The target is a bacterial ammonia monooxygenase.

Target sequence: MARFIKCEEHGWKGVYLFQCPGCGCAHYVNTIKGEMGNPCWQFNGDVDNPTVSPSILVRYPTAEKMNICHSFVRNGKIEFLPDCTHELAGKIVELENW

Starting nanobody, numbered sequentially along the chain: EVQLVESGGGLVQPGGSLTLSCAASGFKLRFYWSAWYRQAPGKKRELVAGIDIFGKTDYMDSVKGRFTISRDNAKNSVYLQMNSLRAEDTAVYYCATLGPFMGYNILVWGQGTLVTVSS

This is the structural model for those sequences.
């Protein structure tokens, strides 16, 4: 039961996707410097119980506003910081399996 | 190339039904939040219905119980079933998706399909 899966685009070997419950879409995590440009995360290699560092900051527009999803992924859980603009700001939840 | 193409708009009488379709190409909808927006002349574009990658749906209050958003990942398409249509539902309807693309999260829009509700 994997929480991270490899991204199949462009032949990337170190780019993973996870399902973000805050945004309702997938997010990339790049783990090989230069493969997807920047940024690059340290990853414990455990797709079932992933830990990455540093935090993940995603800024994205919707028709209504500019949004922020800011999190730590640790041991298969996602910890949302208070500056998130979605309903899970400040909460910790389990990542879903793919 | 990333593209969303809407279809199914047209002229319908009040109380009628339409199904809007949105076909995605160049990316897989299973990684994306998807939505229908609408824009009437002189008004701001507004979110009508959304569906996240977990299948959770959300609707604007005025369409609850009348409209249903759905997604078919195998057909790479999003749908809006519109029932009990009213004159105030007249608008250009846009398909939109949010998710990962080339290392960024982006919001992608279709070109729109016109729905006219008139007796």
């Amino acid at each position: 039961m994997a929480r991270f899966i490899k991204c199949e685009e462009h032949g990337w070997k170190g780019v993973y996707l996870f399902q973000c419950p805050g945004c309702g879409c997938a997010h990339y995590v790049n783990t090989i410097k230069g493969e997807m440009g920047n940024p690059c995360w340290q990853f414990n290699g455990d797709v079932d119980n992933p830990t990455v560092s540093p935090s993940i900051l995603v800024r994205y527009p919707t028709a209504e506003k500019m949004n922020i999803c800011h999190s730590f992924v640790r041991n298969g859980k996602i910890e949302f910081l208070p500056d998130c603009t979605h309903e899970l700001a400040g909460k910790i939840v389990e990542l879903e399996n793919w | 190339e990333v593209q969303l193409v809407e279809s199914g708009g047209g002229l319908v009488q009040p109380g009628g039904s339409l199904t809007l379709s949105c076909a995605a190409s160049g990316f897989k909808l299973r990684f994306y939040w998807s939505a229908w927006y609408r824009q009437a002349p002189g008004k701001k574009r507004e979110l009508v219905a959304g569906i996240d990658i977990f299948g959770k749906t959300d609707y604007m209050d005025s369409v609850k119980g009348r409209f249903t958003i759905s997604r078919d990942n195998a057909k790479n398409s999003v749908y809006l079933q519109m029932n009990s249509l009213r004159a105030e539902d007249t608008a250009v309807y846009y398909c939109a998706t949010l998710g990962p693309f080339m290392g960024y999260n982006i919001l992608v829009w279709g070109q729109g399909t016109l729905v006219t509700v008139s007796s």

All structures and binding outcomes here are computed predictions; none has been measured experimentally.

## Trp33Lys

The first change replaces the binder's Trp33, in CDR1, which only grazes target Cys23, Gly24 and Cys25. Predicted affinity is higher, and this mutant becomes the template, the design on which further changes are made and judged. Lysine touches the same residues just as lightly, so the contacts do not explain the gain.

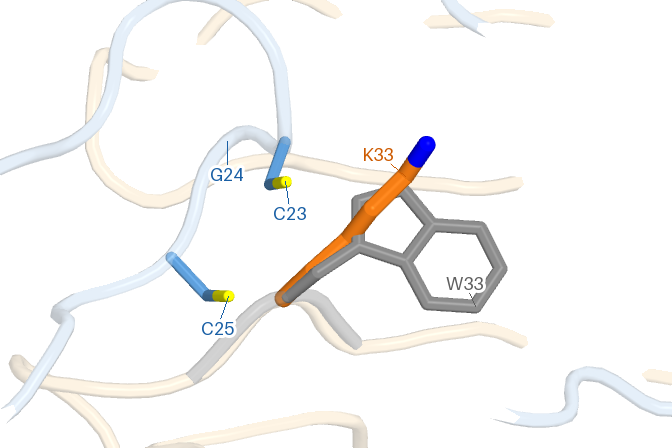
Trp33Lys beside target Cys23, Gly24 and Cys25, with the old side chain gray, the new one orange and target residues blue. Each close-up shows one of several predicted models, with close polar atoms joined by dashes; the text counts only contacts that most of the models share.

## Asn105Gln

In the template, Asn105 of CDR3 has no stable contact with the target. Lengthening it to glutamine makes predicted affinity much lower. Gln105 rests against target Tyr60, but binder Pro100 loses target Leu17 and Ala26, and binder Leu107 loses target Thr62. The extra methylene may displace the surrounding loop.

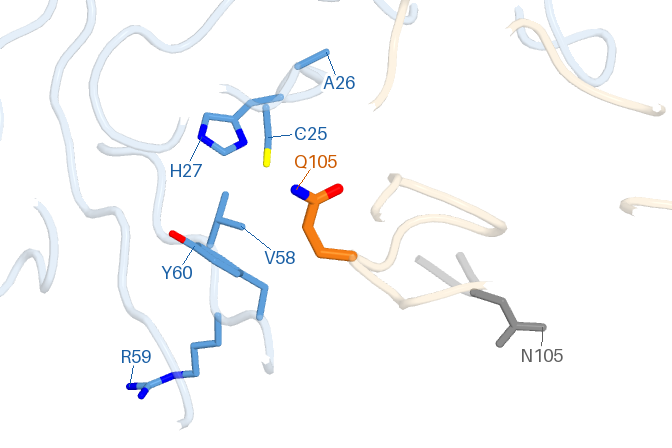
Asn105Gln near target His27, Val58 and Tyr60, with the old binder overlaid on the new pose.

## Gly99Lys

Lysine replaces Gly99, a CDR3 residue that brushes target Cys25. The mutant has far lower predicted affinity and cannot be placed reliably on the target. The loop probably needs either the small size of glycine or its backbone freedom.

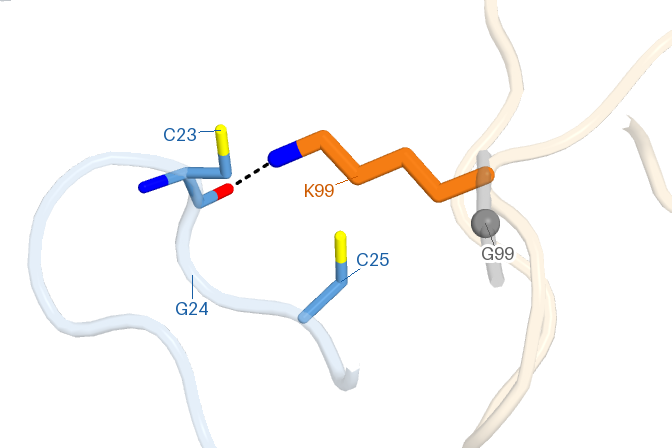
Gly99Lys with target Cys23, Gly24 and Cys25.

## Ile53Asn

Ile53, in CDR2, lies against target Gln19, Gly24 and Cys25 and shares a backbone hydrogen bond with Gly24. With asparagine here, predicted affinity is lower. Asn53 keeps that bond and adds others to target Gln19 and the Cys25 backbone. These apparently fail to repay the cost of stripping water from an amide and giving up a hydrophobic side chain.

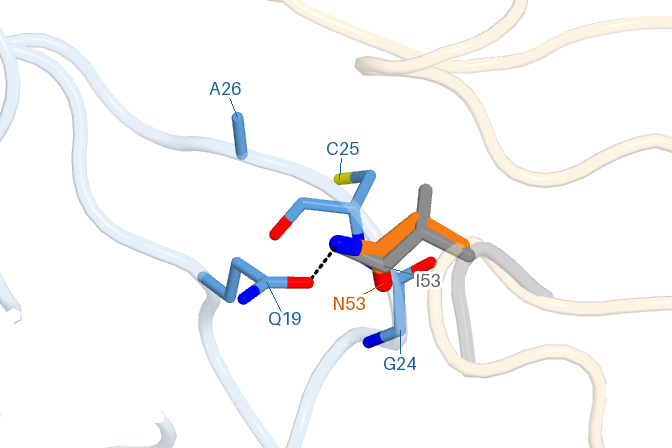
Ile53Asn with target Gln19, Gly24, Cys25 and Ala26.

## Phe101Tyr

This change adds a hydroxyl to Phe101 of CDR3, which lightly touches target Tyr28. Predicted affinity is higher, and Tyr101 joins the template. Its own contact remains slight, but binder Ile53 now reaches target Ala26 and Trp98, and binder Met102 gains a backbone hydrogen bond to Tyr28. The benefit may therefore come from a closer fit elsewhere.

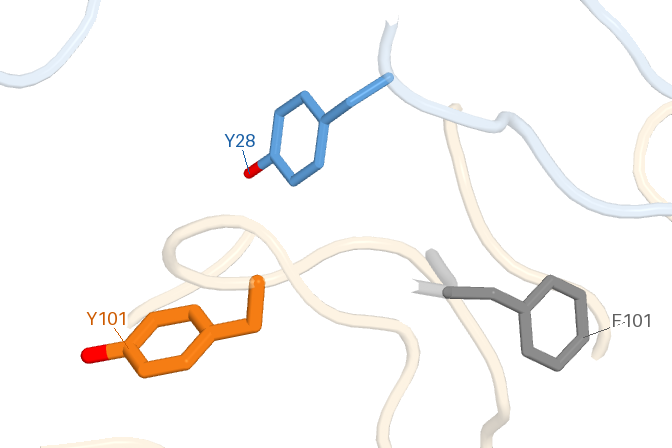
Phe101Tyr beside target Tyr28, with the old binder overlaid on the new pose.

## Met102Glu/Asn105Gln

Two CDR3 residues change together. Met102 contacts target His10 besides bonding to Tyr28, while Asn105 now lies against target Val58 and Tyr60. The pair gives much lower predicted affinity. Glu102 only skims target Pro39, Gln105 has no lasting partner, and the binder shifts position. Asn105Gln was already harmful on an earlier template, so the glutamate need not be responsible.

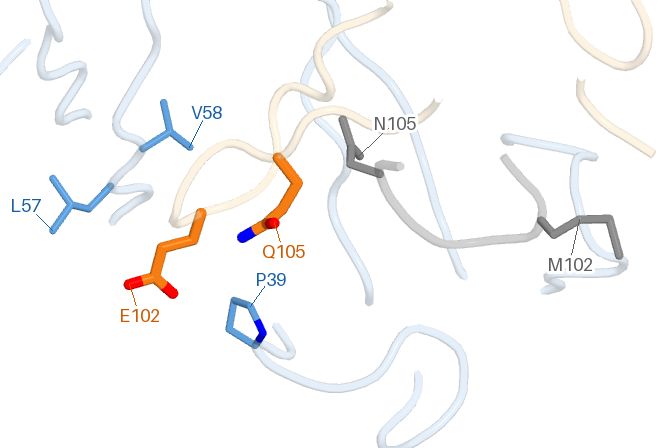
Met102Glu/Asn105Gln near target Pro39, Leu57 and Val58, with the old binder overlaid on the new pose.

## Leu98Ile/Met102Asn

In CDR3, Leu98 meets target Cys25 and Tyr60, and Met102 meets target His10 and Tyr28. Changing both yields higher predicted affinity, and both changes enter the template. Ile98 keeps Tyr60 and trades Cys25 for target Thr62. Asn102 hydrogen-bonds to His10 and retains the backbone bond to Tyr28, to which binder Tyr101 adds another. A short amide plausibly suits the histidine, although neither change can be credited alone.

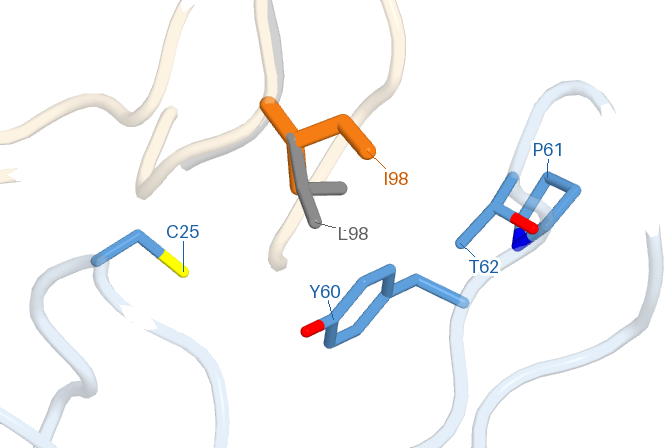
Leu98Ile with target Cys25, Tyr60, Pro61 and Thr62.

## Phe31Val/Ile53Trp

Phe31 of CDR1 sits against target Ile5, Leu17, Ala26 and Trp98, and its backbone bonds to that of Ala26. Binder Ile53 covers the adjoining surface. Predicted affinity is far lower for the double mutant, and no dependable pose emerges. Valine may leave a hydrophobic patch underfilled, tryptophan may crowd its site, or both.

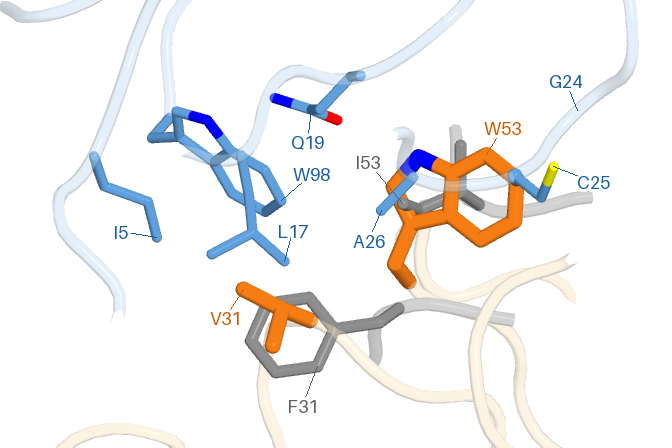
Phe31Val/Ile53Trp with target Ile5, Leu17, Gln19, Ala26 and Trp98.

## Leu107Trp

Late in CDR3, Leu107 contacts target Pro61 and Thr62. Tryptophan at this position leaves predicted affinity much lower. It retains only Thr62, while binder Ile98 loses that residue, and hydrogen bonds from binder Lys33 to the target Cys23 backbone and from binder Tyr101 to target Tyr28 disappear. The large ring seems to unsettle the wider interface.

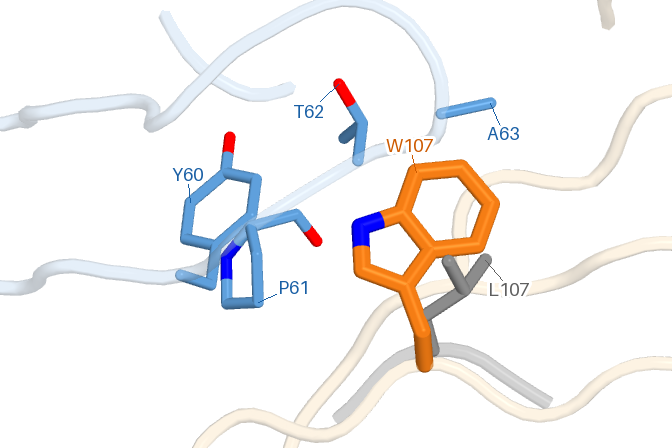
Leu107Trp with target Tyr60, Pro61, Thr62 and Ala63.

## Tyr104Asp

Aspartate replaces Tyr104, a CDR3 residue in glancing contact with target Tyr28 and Asn38. The result is far lower predicted affinity. Asp104 lies against target Met66 instead, binder Lys33 loses its bond to target Cys23, and binder Ile53 loses target Ala26 and Trp98. The ring may support the loop's shape, or the new charge may be poorly tolerated.

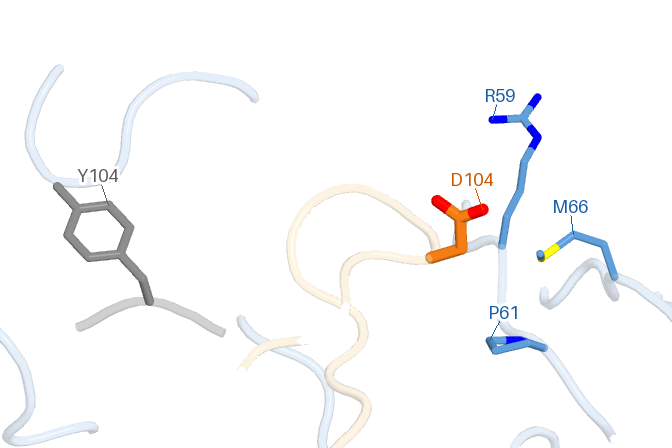
Tyr104Asp near target Arg59, Pro61 and Met66, with the old binder overlaid on the new pose.

## Lys33Tyr/Asn102Asp

Binder Lys33 bonds to the backbone of target Cys23 and rests on Gly24, while binder Asn102 bonds to target His10 and Tyr28. Predicted affinity is lower when both are replaced. Asp102 keeps its partners and adds a backbone bond to target Glu9, but Tyr33 only grazes the target. The lost lysine bond or an acid placed near Glu9 could each account for the decline.

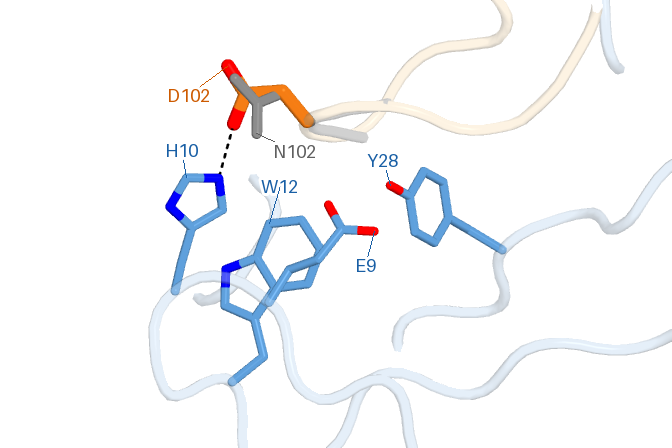
Asn102Asp with target Glu9, His10, Trp12 and Tyr28.

## Ile53Phe

Phenylalanine replaces binder Ile53, which fits against target Gln19, Gly24, Cys25, Ala26 and Trp98. Predicted affinity is much lower, and the binder's placement becomes uncertain. Since both side chains are hydrophobic, the likely problem is size or shape.

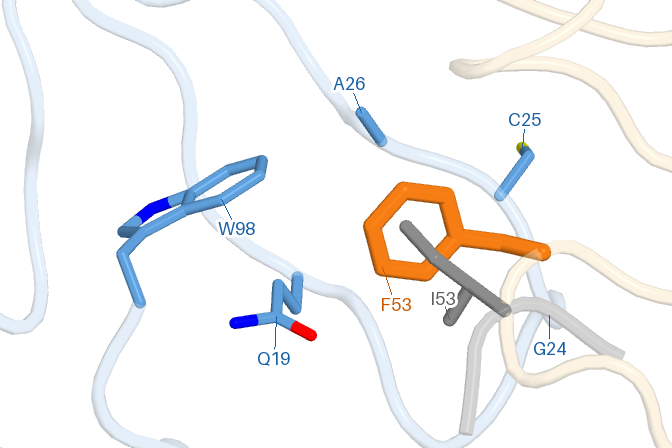
Ile53Phe with target Gln19, Gly24, Cys25, Ala26 and Trp98.

## Tyr101Trp

Binder Tyr101 makes a backbone hydrogen bond to target Tyr28. Enlarging it to tryptophan gives far lower predicted affinity. Trp101 merely brushes Tyr28, and the neighboring Asn102 loses its bond to target His10, among other losses. The loop appears to accommodate a single ring better than a fused pair.

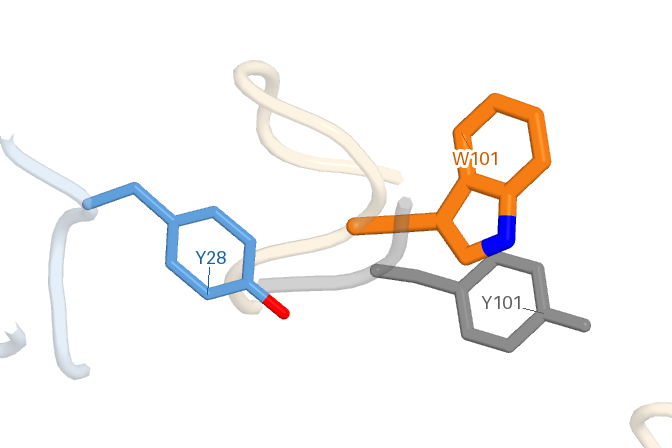
Tyr101Trp beside target Tyr28.

## Lys33Trp/Pro100Leu

This mutant restores tryptophan in place of Lys33, the partner of target Cys23 and Gly24, and replaces CDR3 Pro100, which lies on target Leu17, Ala26 and Tyr28. Its predicted affinity is much lower, with no reliable pose. Tryptophan was already the poorer residue at position 33, and removing proline may also loosen the loop.

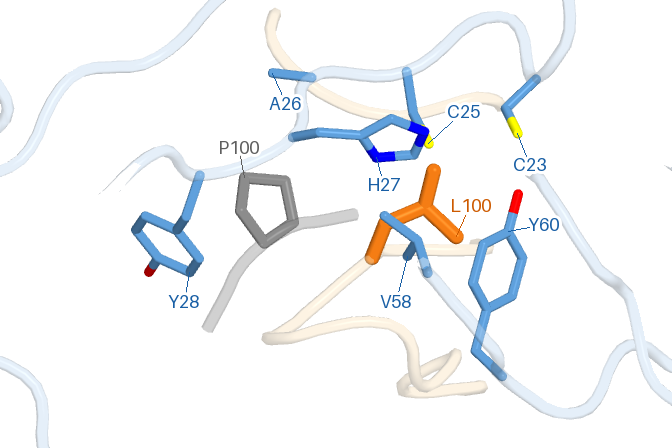
Pro100Leu near target Ala26, His27 and Tyr28, with the mutant overlaid on the template's pose.

## Pro100Ile/Tyr101Leu

Here binder Pro100 and Tyr101, which both contact target Tyr28, become branched aliphatic residues. Predicted affinity is far lower. Ile100 meets target Cys25, His27 and Val58, and Leu101 meets target Trp12, Tyr28 and Met36, but the binder moves and its Phe31 loses target Ala26. The new local contacts seem to come at the expense of CDR1.

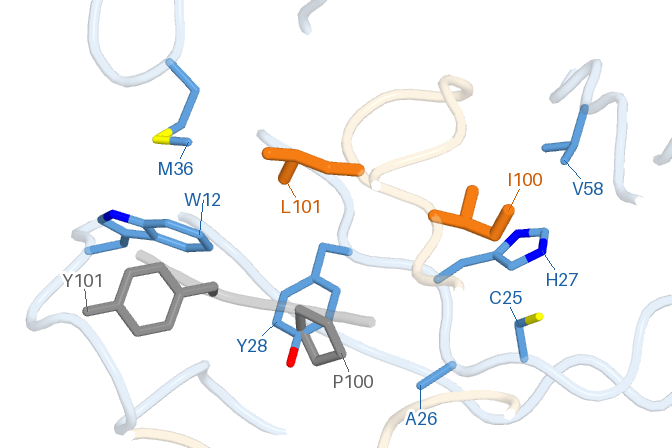
Pro100Ile/Tyr101Leu near target Trp12, His27, Tyr28 and Met36, with the old binder overlaid on the new pose.

## Tyr104Phe

This change removes the hydroxyl from binder Tyr104, which skims target Tyr28 and Asn38. Predicted affinity is essentially unchanged, and the template keeps tyrosine. Phe104 still grazes Tyr28. Set beside the aspartate mutant, this suggests that the ring matters more than the hydroxyl.

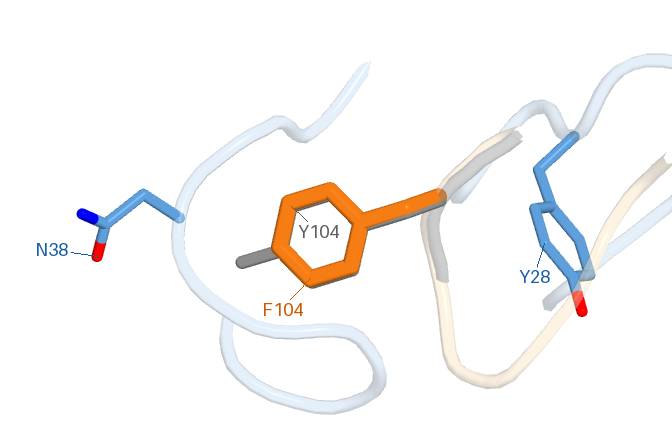
Tyr104Phe with target Tyr28 and Asn38.

## Pro100Leu

Binder Pro100, seated on target Leu17, Ala26 and Tyr28, now changes alone. Leucine makes predicted affinity much lower. It forms backbone bonds with Ala26 and Tyr28 and contacts target Cys25, His27, Val58 and Tyr60, yet the pose shifts and binder Phe31 loses Leu17 and Ala26. Proline probably holds CDR3 in a shape that lets CDR1 engage too.

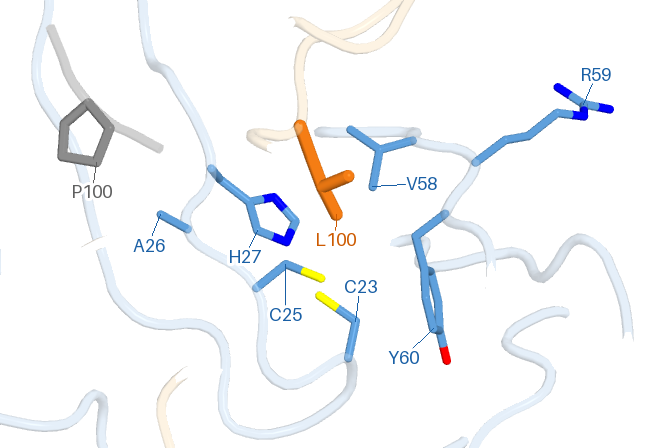
Pro100Leu near target Cys25, His27, Val58 and Tyr60, with the old binder overlaid on the new pose.

## Ile53Trp

With binder Phe31 left intact, tryptophan replaces Ile53 against target Gln19, Gly24 to Ala26, and Trp98. Predicted affinity is far lower, and no convincing pose is found. This change is thus damaging even without Phe31Val and, like phenylalanine, suggests a site too tight for an aromatic ring.

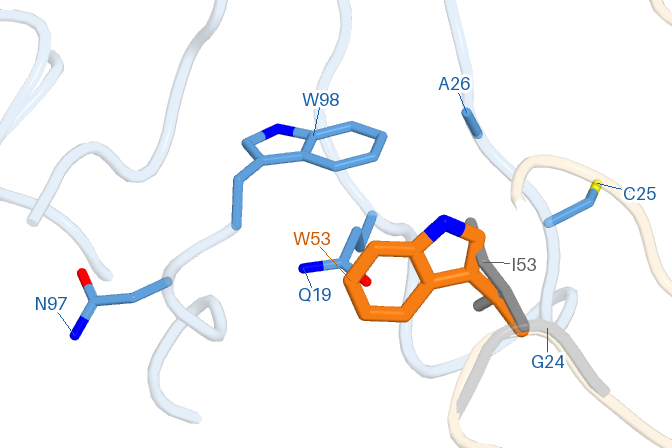
Ile53Trp near target Gln19, Gly24 and Trp98, with the mutant overlaid on the template's pose.

## The final design and what the target favors

The best design carries Trp33Lys/Leu98Ile/Phe101Tyr/Met102Asn, and its predicted affinity is much higher than that of the starting nanobody.

Final sequence: EVQLVESGGGLVQPGGSLTLSCAASGFKLRFYKSAWYRQAPGKKRELVAGIDIFGKTDYMDSVKGRFTISRDNAKNSVYLQMNSLRAEDTAVYYCATIGPYNGYNILVWGQGTLVTVSS

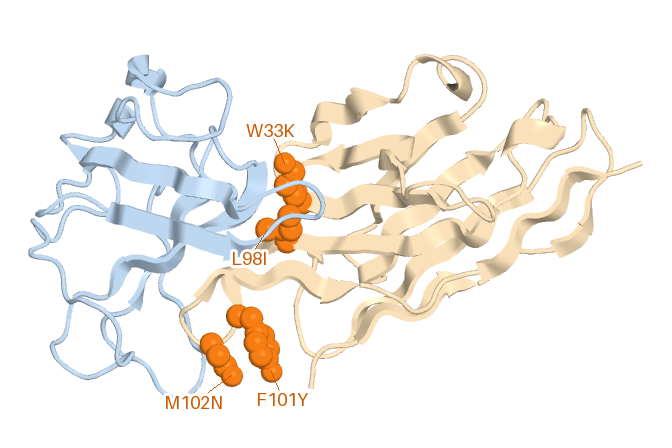
The final complex, with the target pale blue, the binder pale orange and side chains that differ from the start as orange spheres.

The predictions favor a binder that covers target Leu17, Gln19 and Gly24 to Ala26 with closely fitted hydrophobic residues: aromatic Phe31 and Phe54, compact Ile53 and rigid Pro100. Phe31 and Ile53 also pair with the target's backbone. A second patch, target Tyr60 to Ala63, takes the binder's aliphatic Ile98 and Leu107 together with framework Tyr37 and Trp109.

Around these patches, the favored binder supplies hydrogen bonds from Lys33 to target Cys23, Tyr101 to target Tyr28, Asn102 to target His10, and Asn105 to target Ala26 and His27. It also keeps glycine at position 99 and an aromatic ring at 104, although both make little contact.

The predictions disfavor aromatic rings or asparagine at binder position 53, tryptophan at 33, 101 or 107, glutamine at 105, and leucine or isoleucine at 100. Above all, they favor keeping the three loops seated together over adding contacts at any one position.